The binder covered a surface of a DUF6950 family protein from Sphingomonadales where helices lie beside a short strand and its neighboring loops. Leucine, isoleucine and aromatic side chains made this surface partly hydrophobic, with charged residues around them.

Target sequence: MAGLVSDPVTAELRRWASEPFGLADDNCGLAVLAYVERALSTPAPAWLSVRLFGRRAARKMIRDRRAFIDASLLAMQQLGCAPTEHPLRGDVGLVDLDGSGLTACICLGNDRWAARGDRAVVIQSAEPAFAWRVPCPRP

The starting design was an 89-residue helical minibinder: DEDIGEFLEEHRKQFAERYGIDWDALKSGSPEEVISIFASLYKKNSKVSLAQLAQILYSIFSNSRRLASSKFGRLNPKELLRAVRKLAQ

Backbone model:
């Protein structure tokens, strides 16, 4: 009789590994936003994903690092994820990944960060440019 | 349909009000004056969240042409916080 609760990070990474990076959700910001919604067990307001990370907004953000940062700041404020200096496993952040630039990531712990890439989950040790506490209920 | 910029400006204003920072000084001050204001806050208030301070600094320096064109406007939040801490020493 064992608990079958997996942590939200493991569940999300499994999802990233098994699902096509896809037609409806094709940027790192939406991938991390979906993770935060699941980890909080609370959907974000519908306008937030469309206005901040929808297809038109995402095209602008790919070419405009500041627009991506601004959207991320607003999203984290609206979801109640406070800034943190000391990210823990399950927190999220923006990390300047080698070869990819500033990317939305999930903290794995021990300064390791995971991002959803086109073909694989990208994992890198790095200091984040921004980090936020995801106040998820734990099993 | 609120503009992202308006939300973020209101957030900056609320931060300034919480810590007694002159909003007009943030809006019109030189880059060095803005850094000095935050250095004073850092010295005086041991309970301010350093991560929040860093993100507010970034938000301020990225949302004004005057500040964004300065040497501080290219810095990320941690680098901006370091500049504040160095001045506060």
């Amino acid at each position: 009789m064992a608990g079958l609760v997996s942590d939200p990070v493991t569940a999300e990474l499994r999802r990233w590994a098994s699902e096509p990076f896809g037609l409806a959700d094709d940027n790192c910001g939406l991938a991390v936003l979906a993770y935060v919604e699941r980890a909080l067990s609370t959907p974000a307001p519908a306008w937030l994903s469309v206005r901040l990370f929808g297809r038109r907004a995402a095209r602008k953000m790919i070419r405009d690092r500041r627009a991506f940062i601004d959207a991320s700041l607003l999203a984290m404020q609206q979801l109640g994820c406070a800034p943190t200096e000391h990210p823990l496993r399950g927190d999220v952040g923006l990390v300047d990944l080698d070869g990819s630039g500033l990317t939305a990531c999930i903290c794995l712990g021990n300064d390791r960060w995971a991002a959803r890439g086109d073909r694989a989950v990208v994992i890198q040790s790095a200091e984040p440019a921004f980090a936020w506490r995801v106040p998820c209920p734990r099993p | 349909d609120e503009d992202i910029g308006e939300f973020l400006e209101e957030h900056r204003k609320q931060f300034a009000e919480r810590y007694g920072i002159d909003w007009d000084a943030l809006k019109s001050g030189s880059p060095e004056e803005v850094i000095s204001i935050f250095a004073s806050l850092y010295k005086k208030n041991s309970k301010v969240s350093l991560a929040q301070l860093a993100q507010i600094l970034y938000s301020i320096f990225s949302n004004s042409r005057r500040l964004a064109s300065s040497k501080f406007g290219r810095l990320n939040p941690k680098e901006l916080l370091r500049a504040v801490r160095k001045l506060a020493q």

All complexes described here were modelled, and every binding outcome is a prediction drawn from those models rather than a measurement.

At the start, binder helix 1 laid Ile4, Phe7 and Leu8 against a patch around target Leu74. Binder helix 4 placed Ala51, Gln55 and Tyr58 along target Pro83, Phe130 and Ile69, while helix 6 reached target Phe130 and Glu127. Each trial was compared with the baseline, the best design up to that point.

Trial 1, A51R/Q55M, gave a much poorer predicted binder. In helix 4, Ala51 had rested on the target's Pro83–Glu85 loop, and Gln55 had contacted target Leu73, Pro83, Phe130 and Trp132, hydrogen bonding to the last. The variant had no reliable placement. Arginine may have crowded the loop, and methionine lacks the hydrogen-bonding amide, but these effects were not separated.

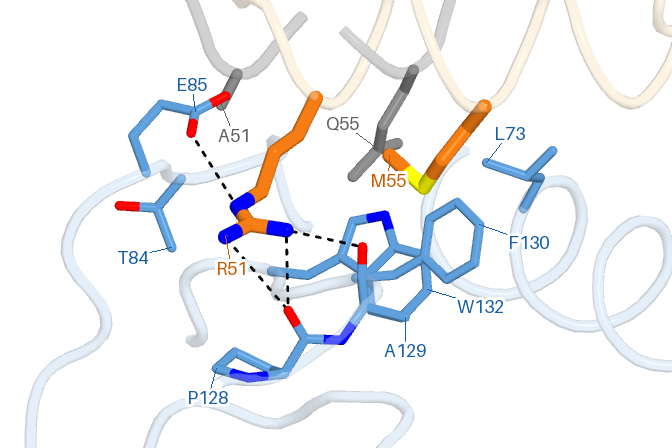
A51R/Q55M near target Leu73, Glu85, Phe130 and Trp132, with old side chains gray, new ones orange and target residues blue. The close-ups each come from a single predicted structure, whose polar contacts are dashed; some don't hold up in repeat predictions, and the text doesn't count them.

With Q55M/S62E in trial 2, predicted binding was greatly reduced. Binder Ser62, farther along helix 4, had touched target Arg66. Glutamate could in principle pair with that arginine, yet no dependable complex emerged. Removal of the Gln55 amide was again a possible cause.

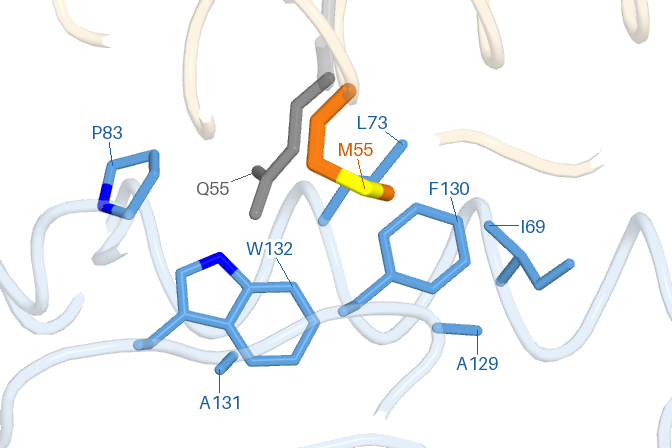
Q55M laid onto the earlier design's pose, near target Leu73, Pro83, Phe130 and Trp132.

In trial 3, Q52F ranked far worse. Binder Gln52 in helix 4 had only grazed target Pro83, and with phenylalanine the binding mode became uncertain. Such a slight original contact did not explain so large a loss.

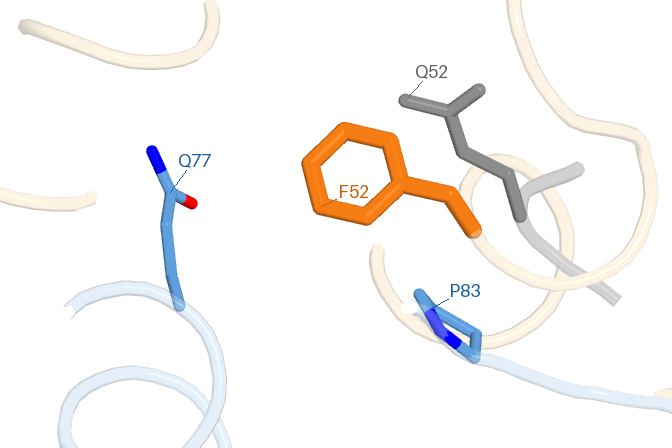
Q52F beside target Gln77 and Pro83.

Trial 4 introduced L8V/S62P, which was expected to hurt severely. Binder Leu8 had lain against target Asp70, Leu73 and Leu74, and the variant could not be positioned with confidence. Valine may have been too short for this patch, or proline may have distorted helix 4 near target Arg66.

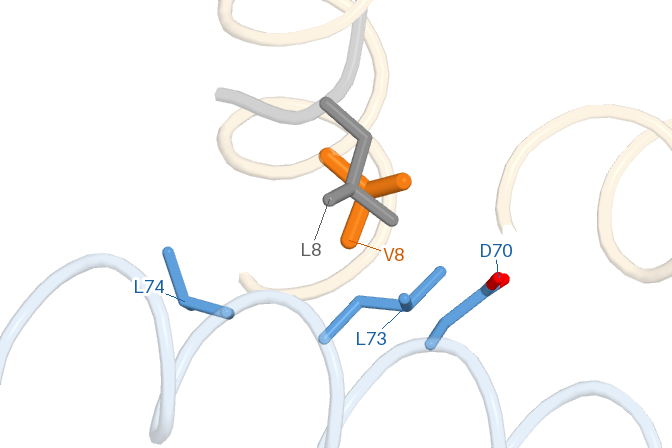
L8V facing target Asp70, Leu73 and Leu74.

The modelled interface deteriorated sharply with I4L/N63L in trial 5, leaving no credible arrangement. Binder Ile4 had touched target Leu52, Asp70 and Leu74, whereas Asn63 in helix 4 had no consistent partner. Leucine's different branching might have fitted poorly at position 4, although an indirect effect from position 63 was also possible.

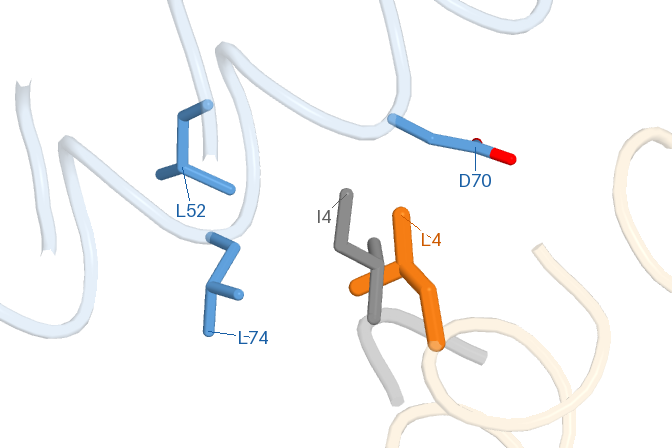
I4L laid onto the earlier design's pose, near target Leu52, Asp70 and Leu74.

Trial 6 tested I4V, and predicted binding improved. Valine stayed against target Asp70 and Leu74 but no longer reached Leu52. Elsewhere, binder Gln55 gained a hydrogen bond to the backbone of target Ala131. A smaller side chain that kept isoleucine's β-branch may have let the binder settle more closely. I4V entered the baseline.

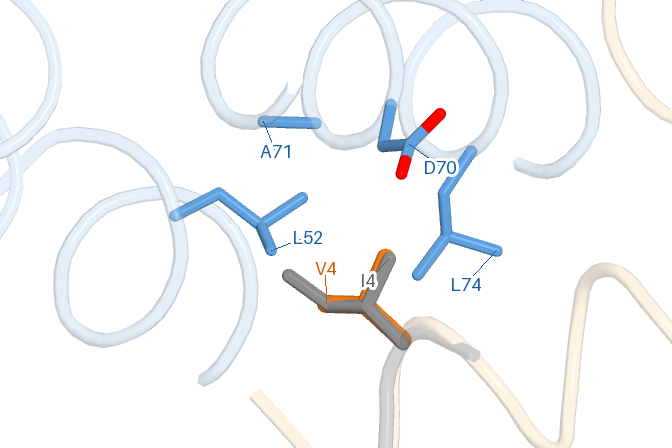
I4V among target Leu52, Asp70, Ala71 and Leu74.

H11A, in trial 7, made a poorer predicted binder. His11 in helix 1 had leaned on target Gln77, which alanine scarcely reached. This suggested that the position benefited from a side chain long enough to meet the polar glutamine.

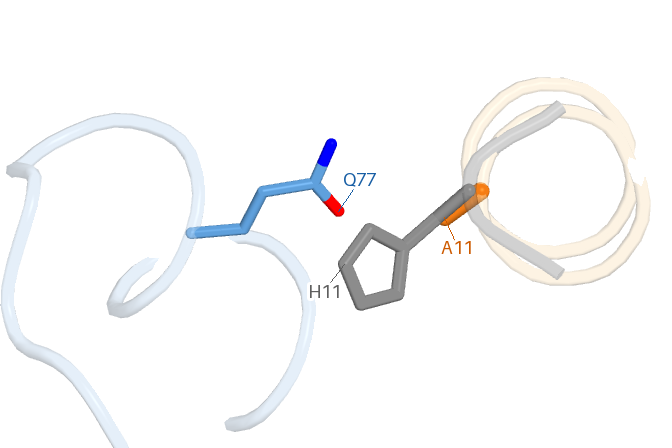
H11A opposite target Gln77.

In trial 8, D1Y/Q55S ranked far worse, and its placement was unresolved. In the baseline, the binder's N-terminal Asp1 formed a salt bridge with target Lys60, and Gln55 hydrogen bonded to target Ala131 and Trp132. Tyrosine removed the charge, while serine was probably too short to replace glutamine. Either could have contributed.

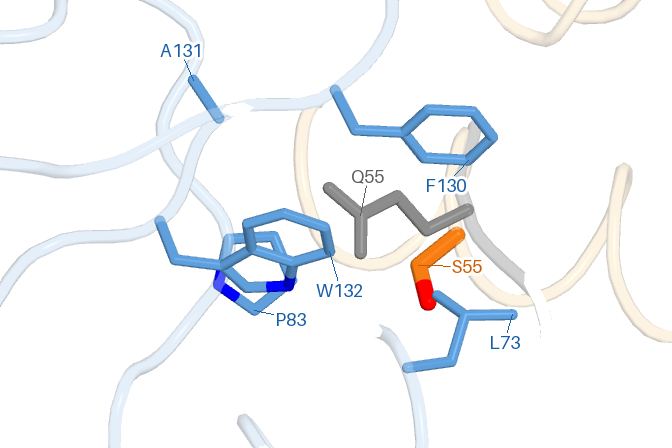
Q55S laid onto the earlier design's pose, near target Phe130, Ala131 and Trp132.

Predicted binding was strongly reduced by K78Y in trial 9. Lys78 in helix 6 had formed a salt bridge with target Glu127. Tyrosine instead lay against target Glu85 and hydrogen bonded to the Thr84 backbone. Binder Asp1 lost its salt bridge, and Gln55 lost its bond to target Ala131 and its packing against Trp132. The new local contacts thus seemed to come at the expense of the wider fit.

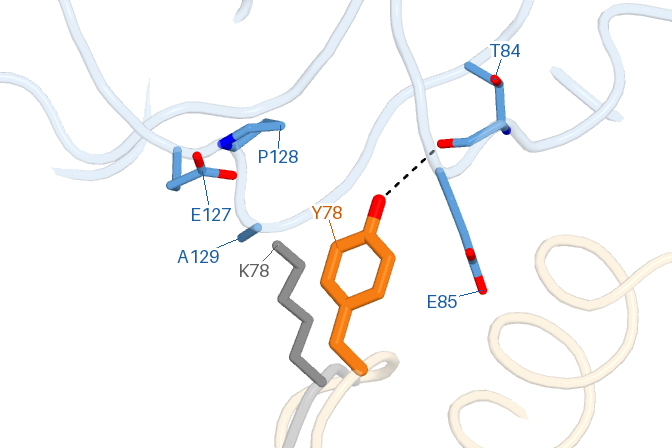
K78Y near target Thr84, Glu85 and Glu127.

Trial 10, A51Y/A68W, was expected to hurt considerably. Binder Ala51 had sat against the target's Pro83–Glu85 loop, and Ala68 in helix 5 had just brushed target Arg66. No trustworthy complex was obtained, perhaps because one or both large rings could not be accommodated.

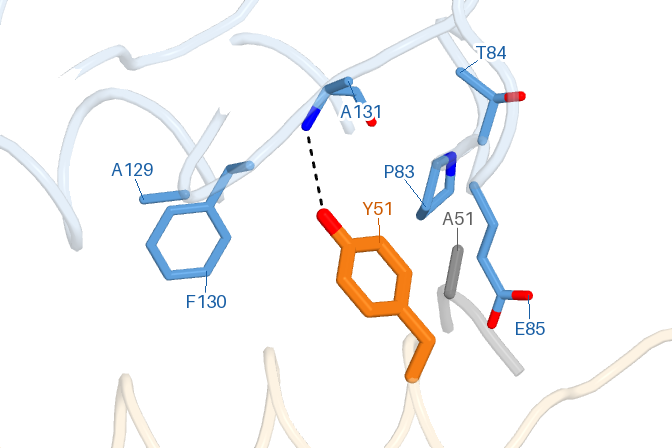
A51Y beside target Pro83, Thr84 and Glu85.

L8F/K78Y produced a far poorer predicted binder in trial 11, again without a well-defined position. Phenylalanine replaced the binder leucine that had fitted against target Asp70, Leu73 and Leu74. Because K78Y had been strongly unfavorable alone, the result said little about L8F.

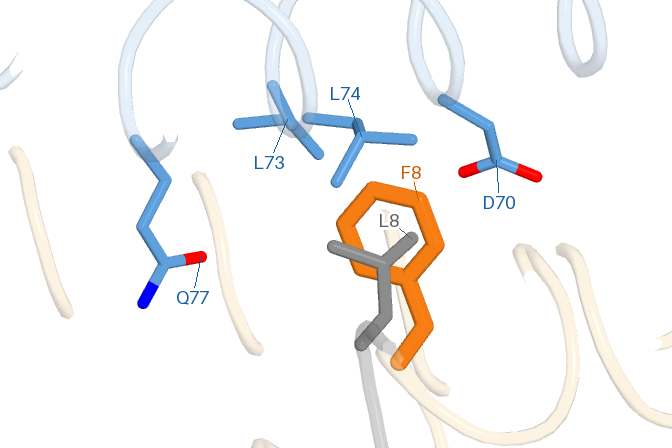
L8F facing target Asp70, Leu73, Leu74 and Gln77.

The modelled interface improved with L50A/A68R in trial 12. Shortening Leu50 in helix 4 nearly removed its contact with target Glu85, which gained a salt bridge to binder Arg85. The new Arg68 lay against target Arg66 despite their like charges, and binder Ser62 lost a backbone hydrogen bond to that residue. Alanine may have cleared room for the salt bridge, and arginine side chains can stack, but neither mutation was tested alone. Both joined I4V in the baseline.

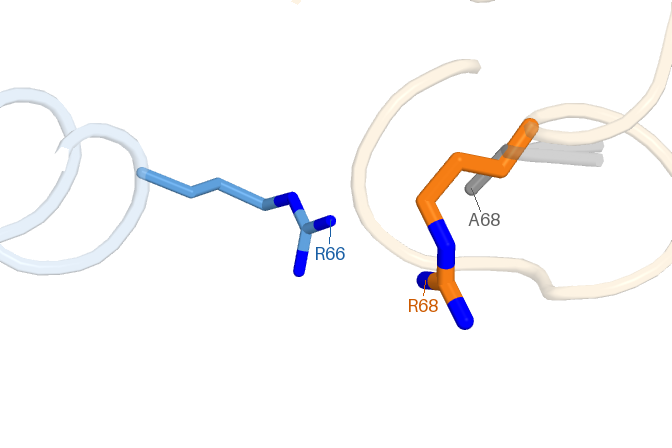
A68R next to target Arg66.

Trial 13, F7Y/A51M, left predicted binding essentially unchanged. In helix 1, Tyr7 kept the contacts of Phe7 with target Trp47 and Leu74. Binder Met51 retained target Pro83 and Thr84 and also reached Glu85, while Gln55 lost contact with target Phe130. A flexible side chain therefore appeared tolerable at position 51, at least in this pairing. The baseline was retained.

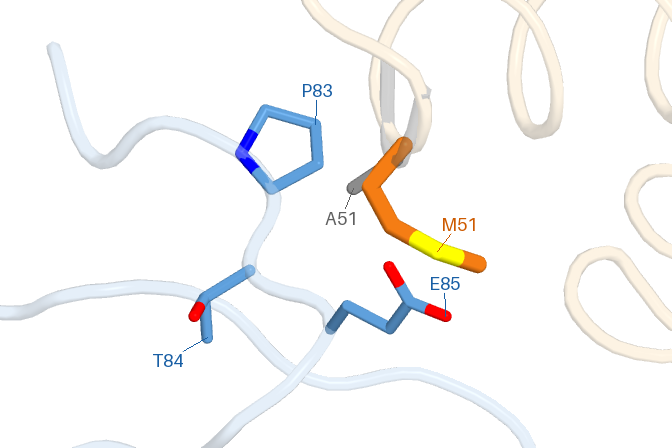
A51M along target Pro83, Thr84 and Glu85.

In trial 14, D1I/S62L ranked much worse. Binder Asp1 had by then been only loosely near target Arg51 and Lys60, and isoleucine found no lasting partner. Leu62 engaged target Arg66 and Ile69 more than serine had, but the binder shifted. Its Phe7, His11 and Arg12 found new contacts, while Val4 left target Asp70 and Leu74, and Asp3 lost its salt bridge to target Arg51. The new arrangement apparently did not compensate for displacing helix 1.

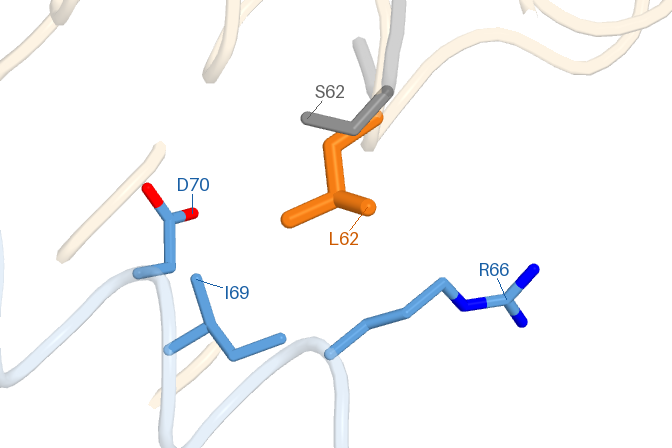
S62L near target Arg66, Ile69 and Asp70.

Trial 15 combined R68H/L81K, and predicted binding fell steeply. Binder Arg68 had rested against target Arg66, while Leu81 in helix 6 had hardly touched target Glu85. The charge changes looked compatible with both partners, yet no convincing complex formed, and the earlier contacts did not reveal why.

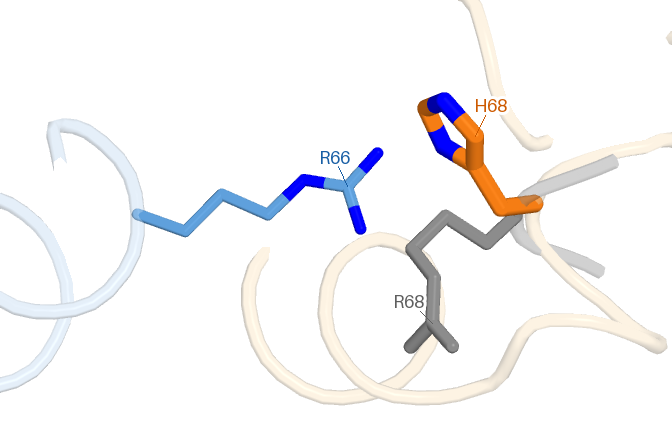
R68H next to target Arg66.

With Y58W/L81R in trial 16, the modelled interface deteriorated markedly. Binder Trp58 kept tyrosine's contacts with target Ile69 and Phe130 and added Arg66, while Arg81 formed a salt bridge with target Glu85. However, the binder moved, bringing its Glu2 and Phe7 to target Arg51. As in trial 14, Val4 lost its packing and Asp3 its salt bridge, suggesting that local gains were outweighed by the disturbance of helix 1.

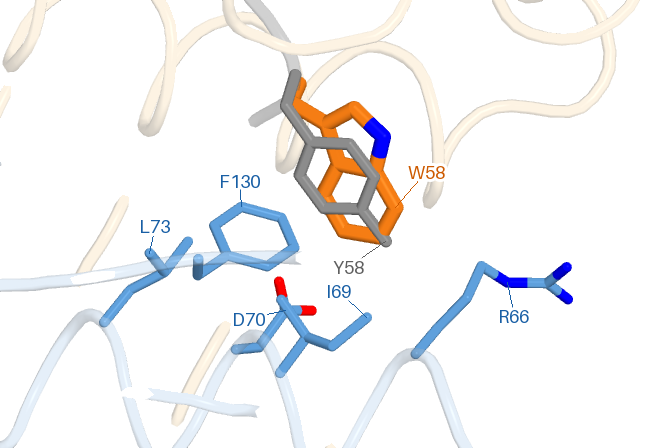
Y58W among target Arg66, Ile69, Leu73 and Phe130.

P77S/K78F, in trial 17, gave a far better predicted binder. In helix 6, Ser77 kept proline's contact with target Phe130 and hydrogen bonded to the backbone of target Ala129, including through its own backbone. Serine has the backbone NH that proline lacks, which probably allowed this pairing with the strand. Phe78 gave up the lysine's salt bridge but spread across target Glu85 and Glu127–Ala131. Binder Arg82 took over the pairing with target Glu127, binder Asn76 met target Ala129, and binder His11 hydrogen bonded to target Gln77.

The contrast with K78Y could reflect the missing hydroxyl, the neighboring serine or the changed baseline, so neither mutation could be credited alone. Both were kept.

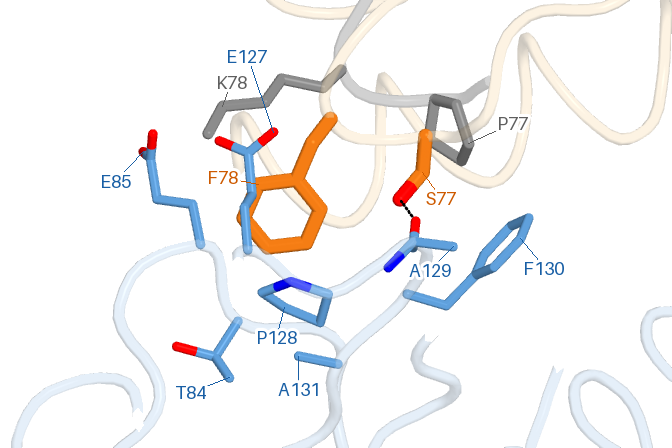
P77S/K78F beside target Glu85, Glu127, Ala129 and Phe130.

The best design overall carried I4V/L50A/A68R/P77S/K78F. It ranked far better than the starting design in predicted binding, and its interface was modelled with confidence.

Final sequence: DEDVGEFLEEHRKQFAERYGIDWDALKSGSPEEVISIFASLYKKNSKVSAAQLAQILYSIFSNSRRLRSSKFGRLNSFELLRAVRKLAQ

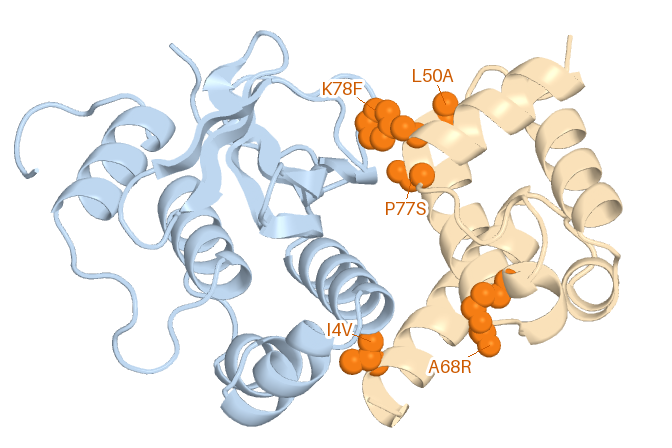
The final complex, with the target pale blue, the binder pale orange and side chains that differ from the start shown as orange spheres.

Against this target, the predictions favored a binder with hydrophobic residues on the Leu74 patch: a compact valine at position 4, an aromatic ring at 7 and leucine at 8. Nearby, binder His11 suited target Gln77, and binder Asp3 paired with target Arg51. In helix 4, the preferred design had alanine at 51, though methionine appeared tolerable, and tyrosine at 58 against target Ile69 and Phe130. It also kept Gln55, whose amide reached target Ala131 and Trp132. Along the target strand, the models favored binder Ser77 together with Phe78, combining backbone hydrogen bonds with broad ring packing. Binder Arg82 and Arg85 matched target Glu127 and Glu85, and Ala50 with Arg68 was favorable as a pair.

The predictions argued against alanine at binder position 11, phenylalanine at 52 and tyrosine alone at 78. Replacing Leu8, Gln55, Ser62 or Leu81 was also consistently unfavorable, although these were only changed alongside other mutations. More generally, added contacts were not expected to help when they came with displacement of Val4 and Asp3 from the target.